Designing a nanobody against LoaP

LoaP is a transcription antiterminator from the Bacillus subtilis group, and the sequence used here may be one domain of it.

Target sequence: MSWYVLYVETGQEEIVKCLIKKYFADLTIEVIVPKRKIREKRQGKLYEVSRLLFPGYVFLNTYMNIDIYYGLKKIPRCFRLLNSYKYKTDYLVDDVSHNTTSVFCTIEQKEIAPILQLLQQNETIGFSQIYKEDSEITVISGPLKGLEGIIKKIDKRKNRAKIELNFMGVIKLVDVGVEVLTRDS

Starting nanobody: EVQLVESGGGVVQPGGSLRLSCAASGFSFGDYALYWYRQAAGIERELIASIGVFGSTIYVDSVKGRFTISRDNSENTMYLQMNSLRAEDTGLYYCAAKDPDGPLDEIFKYWGQGTLVTVSS

Numbering runs sequentially along each chain, not by an antibody scheme. The site on LoaP includes a stretch of strand and loop from K162 to L173, the aromatic residues Y7, F54 and Y57, and a segment from R80 to K88. Every structure and outcome here is a computed prediction, not a lab measurement. Each step makes one or more replacements in the template, meaning the best nanobody so far.

1. Problem: True or false: G52->K weakens predicted binding to LoaP. Solution: True, and by a lot. G52, in CDR2, only grazes target E164 and I171, and with lysine no reliable complex is predicted. A long side chain probably has no room here, even with an acidic partner nearby.

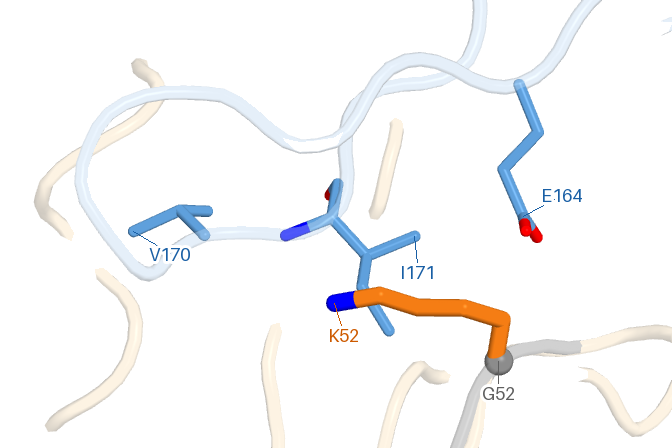
G52->K overlaid on the earlier pose near target E164, V170 and I171, with the old side chain gray, the new one orange and target residues blue. Here and below, any dashes link polar atoms that lie close in one sampled model; a bond that most other predictions lack is treated as absent in the text.

2. Problem: Do A33->M, K98->W and L104->D together bring a gain in affinity? Solution: No, predicted affinity drops sharply. A33 in CDR1 rests on target I171, while in CDR3, K98 meets target V170 and L104 nestles among target F54, Y57, F167 and K172. The variant has no convincing placement. Added bulk or a charge among aromatic rings could be responsible.

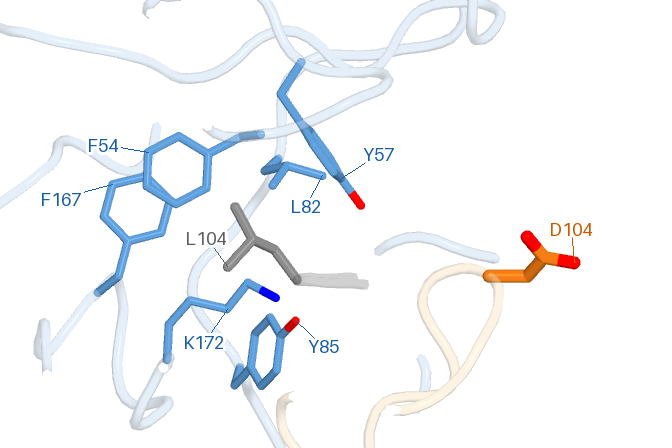
L104->D overlaid on the earlier pose, with target F54, Y57, F167 and K172.

3. Problem: Where does P100->E stand relative to the template? Solution: About level in predicted binding. In CDR3, proline lies against target L173 and forms backbone hydrogen bonds with it and K172. Glutamate gives up the L173 contacts but adds a salt bridge to K172, apparently an even trade. The template keeps proline.

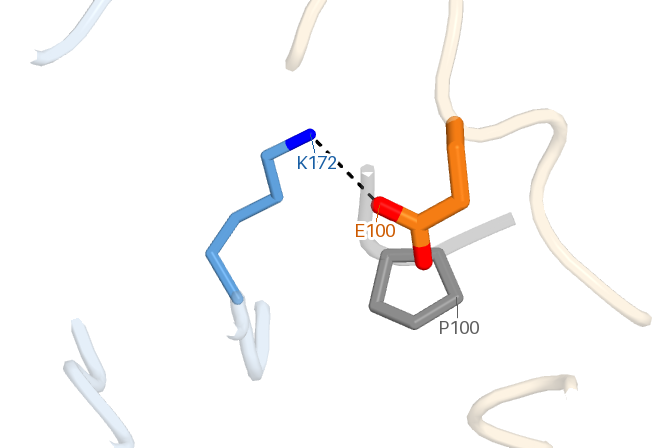
P100->E beside target K172, with the old binder overlaid on the new pose.

4. Problem: True or false: L104->P makes the nanobody a weaker binder. Solution: True, it is predicted to be far weaker. Leucine's aromatic contacts and backbone hydrogen bond to target Y57 give way to an uncertain docking. Proline restricts the backbone, so it may bend CDR3 unfavorably here.

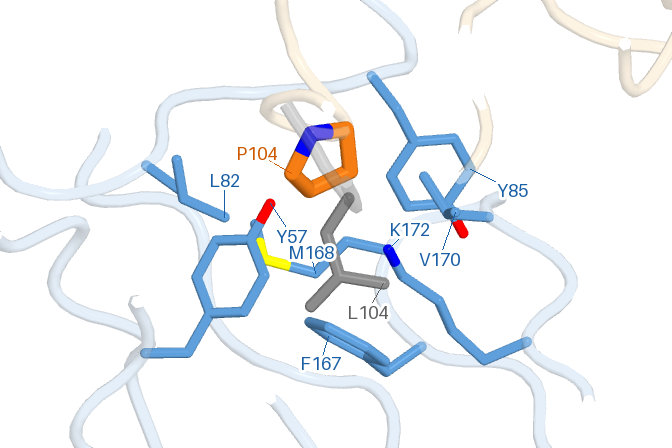
L104->P with target Y57, L82, F167 and K172.

5. Problem: Is G52->L a gain-of-affinity replacement? Solution: No, modelled affinity falls steeply. Leucine might seem a good partner for target I171, which glycine hardly reaches, yet no dependable pose emerges. With both a charged and a greasy side chain failing, the likely issue is space, or a backbone shape that needs glycine.

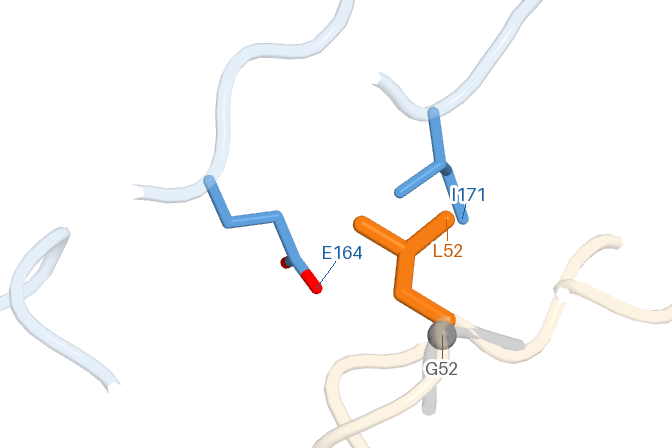
G52->L overlaid on the earlier pose near target E164 and I171.

6. Problem: How does L104->V compare with the template? Solution: Predicted binding is about equal, and leucine stays. Valine keeps only the packing against target Y57, while binder L47 picks up target Y85 and binder S50 reaches target G169 and I171. A smaller hydrophobic residue seems adequate, perhaps helped by those new contacts.

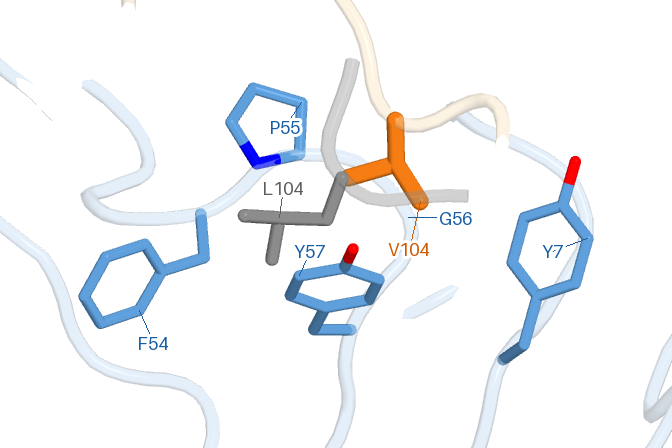
L104->V near target Y7, F54 and Y57, with the old binder overlaid on the new pose.

7. Problem: True or false: K98->L weakens the interaction. Solution: True, the predicted loss is large. Lysine leans on target V170, a contact that leucine should be able to imitate, but the variant cannot be placed with confidence. The contacts alone do not explain this.

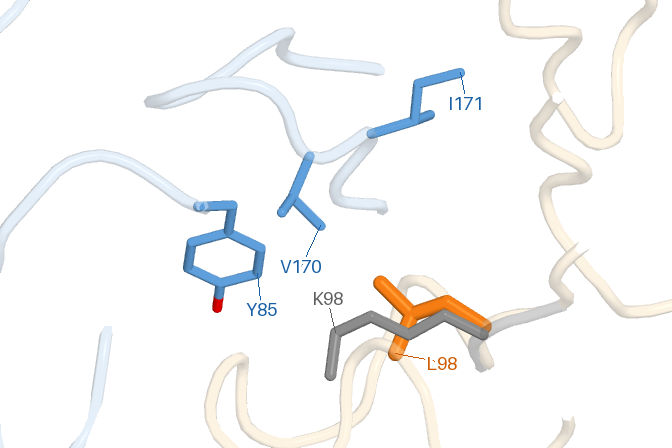
K98->L overlaid on the earlier pose, with target Y85, V170 and I171.

8. Problem: Do K98->I, P100->V and L104->M raise affinity? Solution: No, they greatly reduce computed affinity. The original CDR3 residues touch target V170, L173 and the aromatic patch around Y57, and the variant has no clear binding mode. Step 7 makes the loss of K98 a suspect, though the three effects cannot be separated.

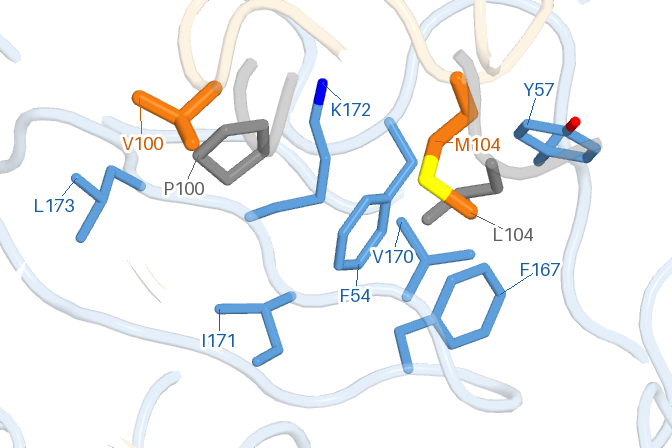
L104->M and P100->V with target F54, Y57, F167, K172 and L173.

9. Problem: Where does a variant with S56->R, I58->V and P100->S stand? Solution: Far behind the template in predicted binding. In CDR2, S56 hydrogen-bonds to target E164 and I58 lies against target N166, while P100 in CDR3 holds target K172 and L173. No trustworthy complex remains. Since position 100 tolerates glutamate, the CDR2 replacements seem the likelier cause.

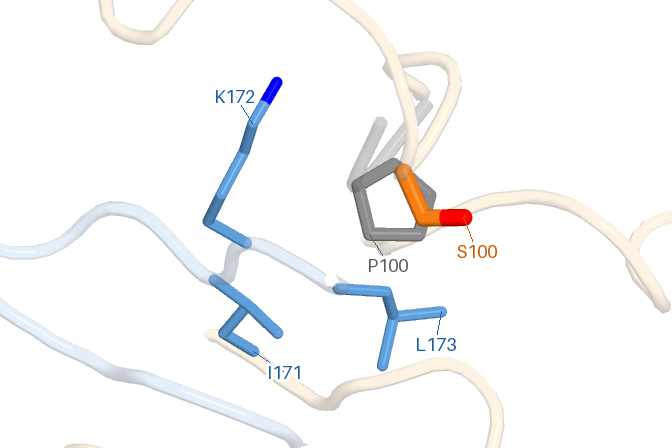
P100->S with target I171, K172 and L173.

10. Problem: True or false: P100->A makes a weaker binder. Solution: False, predicted binding barely shifts. Alanine loses the hydrogen bond to target K172 but preserves both the packing and the backbone pairing with target L173. The proline ring appears dispensable, although the template is unchanged.

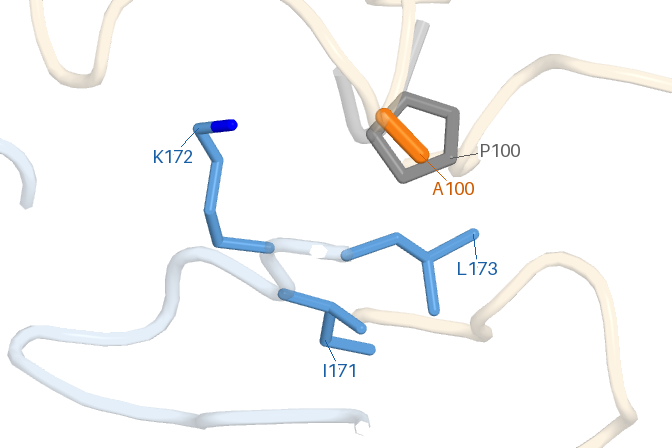
P100->A with target I171, K172 and L173.

11. Problem: Is the combination of A33->D, I58->K and L104->I a gain in affinity? Solution: No, expected affinity is much lower. The old residues contact target I171, N166 and the aromatic patch, respectively, and the new ones yield no credible docking. Putting charges at two nonpolar packing positions may be costly, but neither is tested alone.

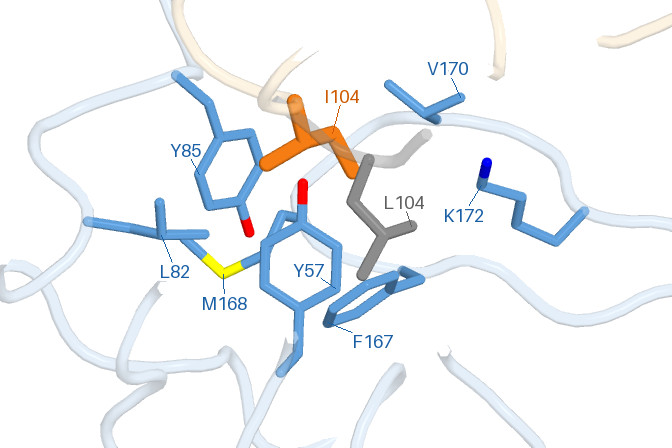
L104->I with target Y57, L82, F167 and K172.

12. Problem: Where does I107->E stand against the template? Solution: Ahead in predicted binding, so it becomes the new template. Neither residue at this CDR3 position touches LoaP consistently. Elsewhere, binder E44, S50 and I58 gain contacts with target Y87, G169 and I171, respectively, while binder A33 loses I171. The benefit may be indirect, since glutamate suits an exposed position better than isoleucine does.

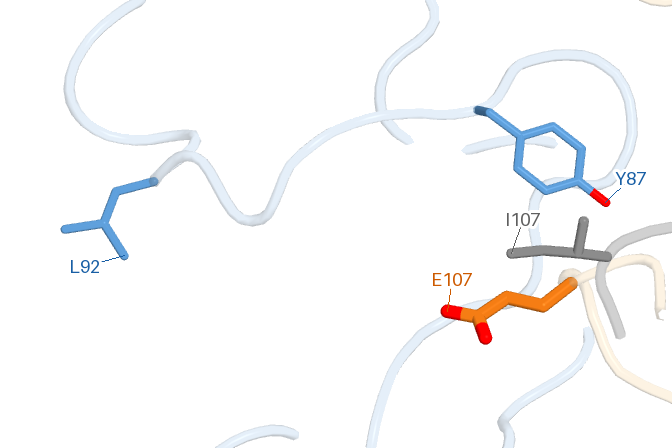
I107->E with target Y87 and L92.

13. Problem: True or false: E106->P weakens binding. Solution: False, predicted binding strengthens, and P106 joins E107 in the template. Glutamate has no lasting contact here, whereas proline sits against target V170. Binder E107 now forms a salt bridge with target R80, although binder L104 loses its hydrogen bond to target Y57. Proline may hold this part of CDR3 in a useful shape.

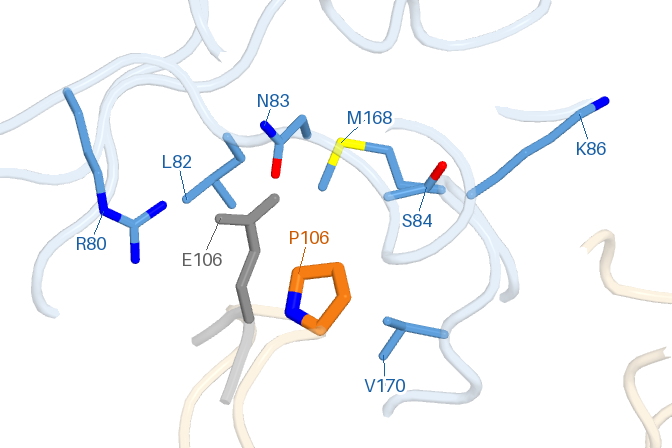
E106->P with target R80, L82, S84 and V170.

14. Problem: Do A33->N, D105->N and K109->W increase affinity? Solution: Yes, predicted affinity improves, and all three enter the template. N33 keeps alanine's packing on target I171 and adds a hydrogen bond to its backbone. In CDR3, N105 gives up a salt bridge with target R80 for a contact with target Y7 and another hydrogen bond to target Y57. W109 swaps a hydrogen bond to the backbone of target G169 for packing against V170. Framework residues Y37, R45 and L47 also gain hydrogen bonds to the target backbone at S84, Y87 and Y85. No single replacement can take the credit.

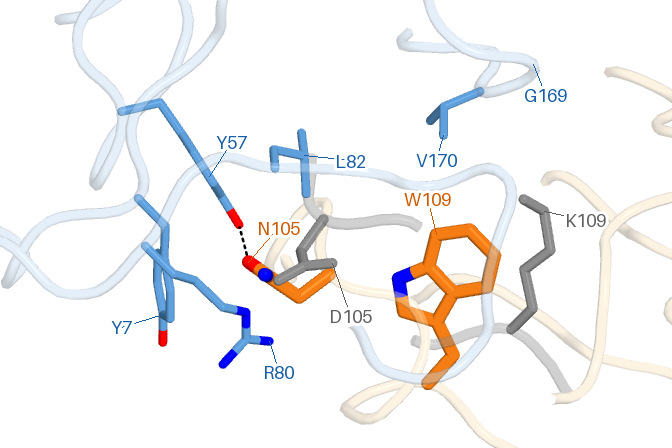
D105->N and K109->W with target Y7, Y57, R80, L82, G169 and V170.

15. Problem: How does E107->L place relative to the template? Solution: Far behind in modelled binding. Leucine still touches target Y87 but cannot form the salt bridge with target R80, and binder N105 loses contacts with target Y7, Y57 and L82. Together with step 12, this suggests that position 107 prefers an acid to a hydrophobic residue.

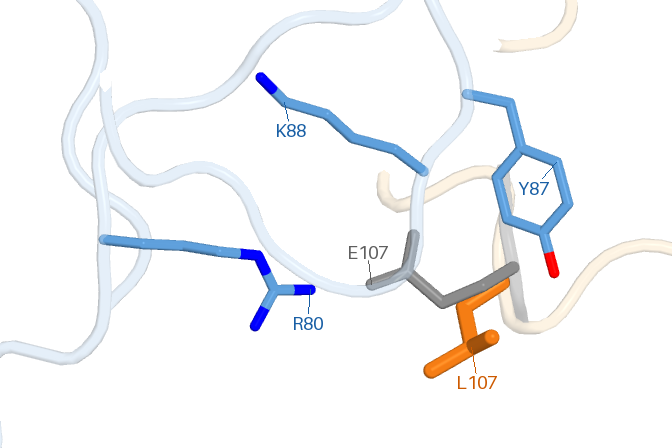
E107->L with target R80, Y87 and K88.

16. Problem: True or false: N33->F gives a weaker binder. Solution: True, much weaker in the prediction. Phenylalanine cannot reproduce asparagine's hydrogen bond to the backbone of target I171, and the docking becomes unreliable. Alanine also lacks that bond and is tolerated, so bulk is the more likely problem.

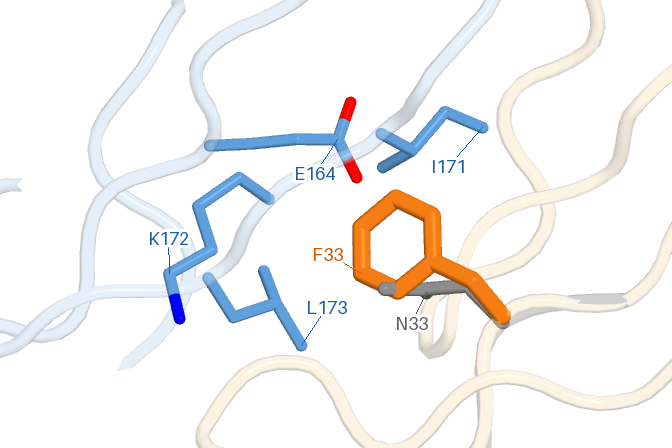
N33->F overlaid on the earlier pose near target E164, I171, K172 and L173.

17. Problem: Is L104->P a gain-of-affinity replacement on the current template? Solution: No, it reduces predicted affinity. Proline touches target Y7, Y57 and L82 but lacks leucine's contact with target F167. Hydrogen bonds from binder positions 104 and 105 to target Y57 also disappear, again suggesting a distorted loop. The penalty is milder than in step 4, perhaps because the interface now has more support elsewhere.

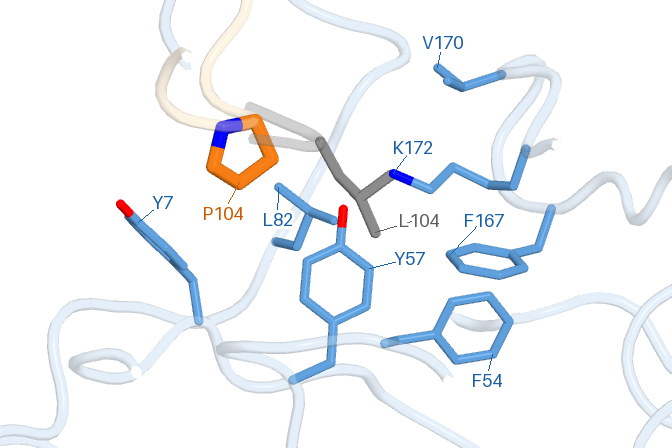
L104->P with target Y7, Y57, L82 and F167.

18. Problem: Where does S56->H stand relative to the template? Solution: Far behind in predicted binding, so serine stays. The hydrogen bond to target E164 is gone, and the nanobody docks differently, with histidine against target Y23, F24 and D67. The ring probably fits poorly where the small hydroxyl sits.

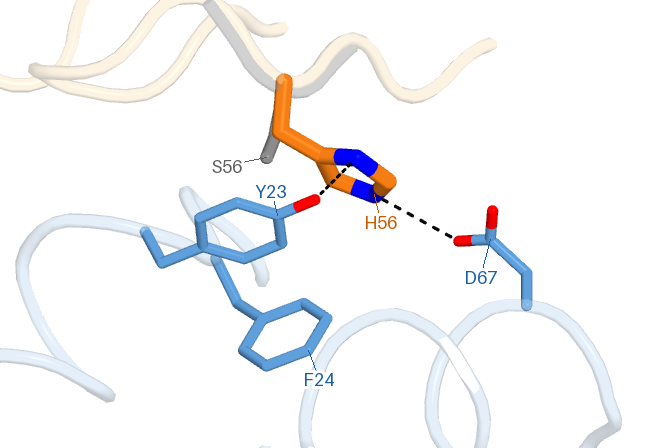
S56->H near target Y23, F24 and D67, with the old binder overlaid on the new pose.

The best design is the template from step 14, carrying A33->N, D105->N, E106->P, I107->E and K109->W. It is predicted to bind far better than the starting nanobody, and its interface is modelled with confidence.

Final nanobody: EVQLVESGGGVVQPGGSLRLSCAASGFSFGDYNLYWYRQAAGIERELIASIGVFGSTIYVDSVKGRFTISRDNSENTMYLQMNSLRAEDTGLYYCAAKDPDGPLNPEFWYWGQGTLVTVSS

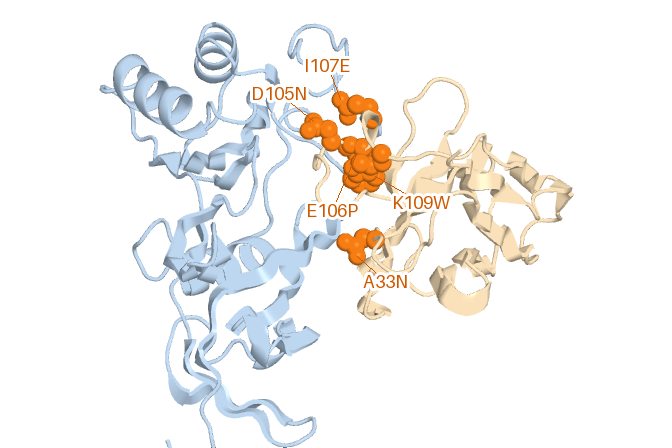
The whole final complex, with LoaP pale blue, the nanobody pale orange and side chains that differ from the start as orange spheres.

So what does LoaP want from a binder? Along the target stretch from E164 to L173, the predictions favor compact binder residues: glycine at 52, serine at 56 to bond with target E164, and a small residue at 33, where asparagine reaches the backbone of target I171. Larger side chains tried at these positions all fare poorly. Lysine at 98 is favored over leucine, for reasons that remain unclear.

Around target Y57 and R80, the predictions favor a CDR3 with an aliphatic residue at 104 (leucine, or valine on the starting design), proline at 106 and glutamate at 107 to pair with R80. Binder N105 against target Y57 and W109 against target V170 are supported as a package with N33, alongside framework hydrogen bonds to the target loop from S84 to Y87. Binder position 100 is forgiving, accepting alanine or glutamate in the starting design. The things to avoid are bulk at 33, 52 and 56, a hydrophobic residue in place of K98 or E107, and proline at 104.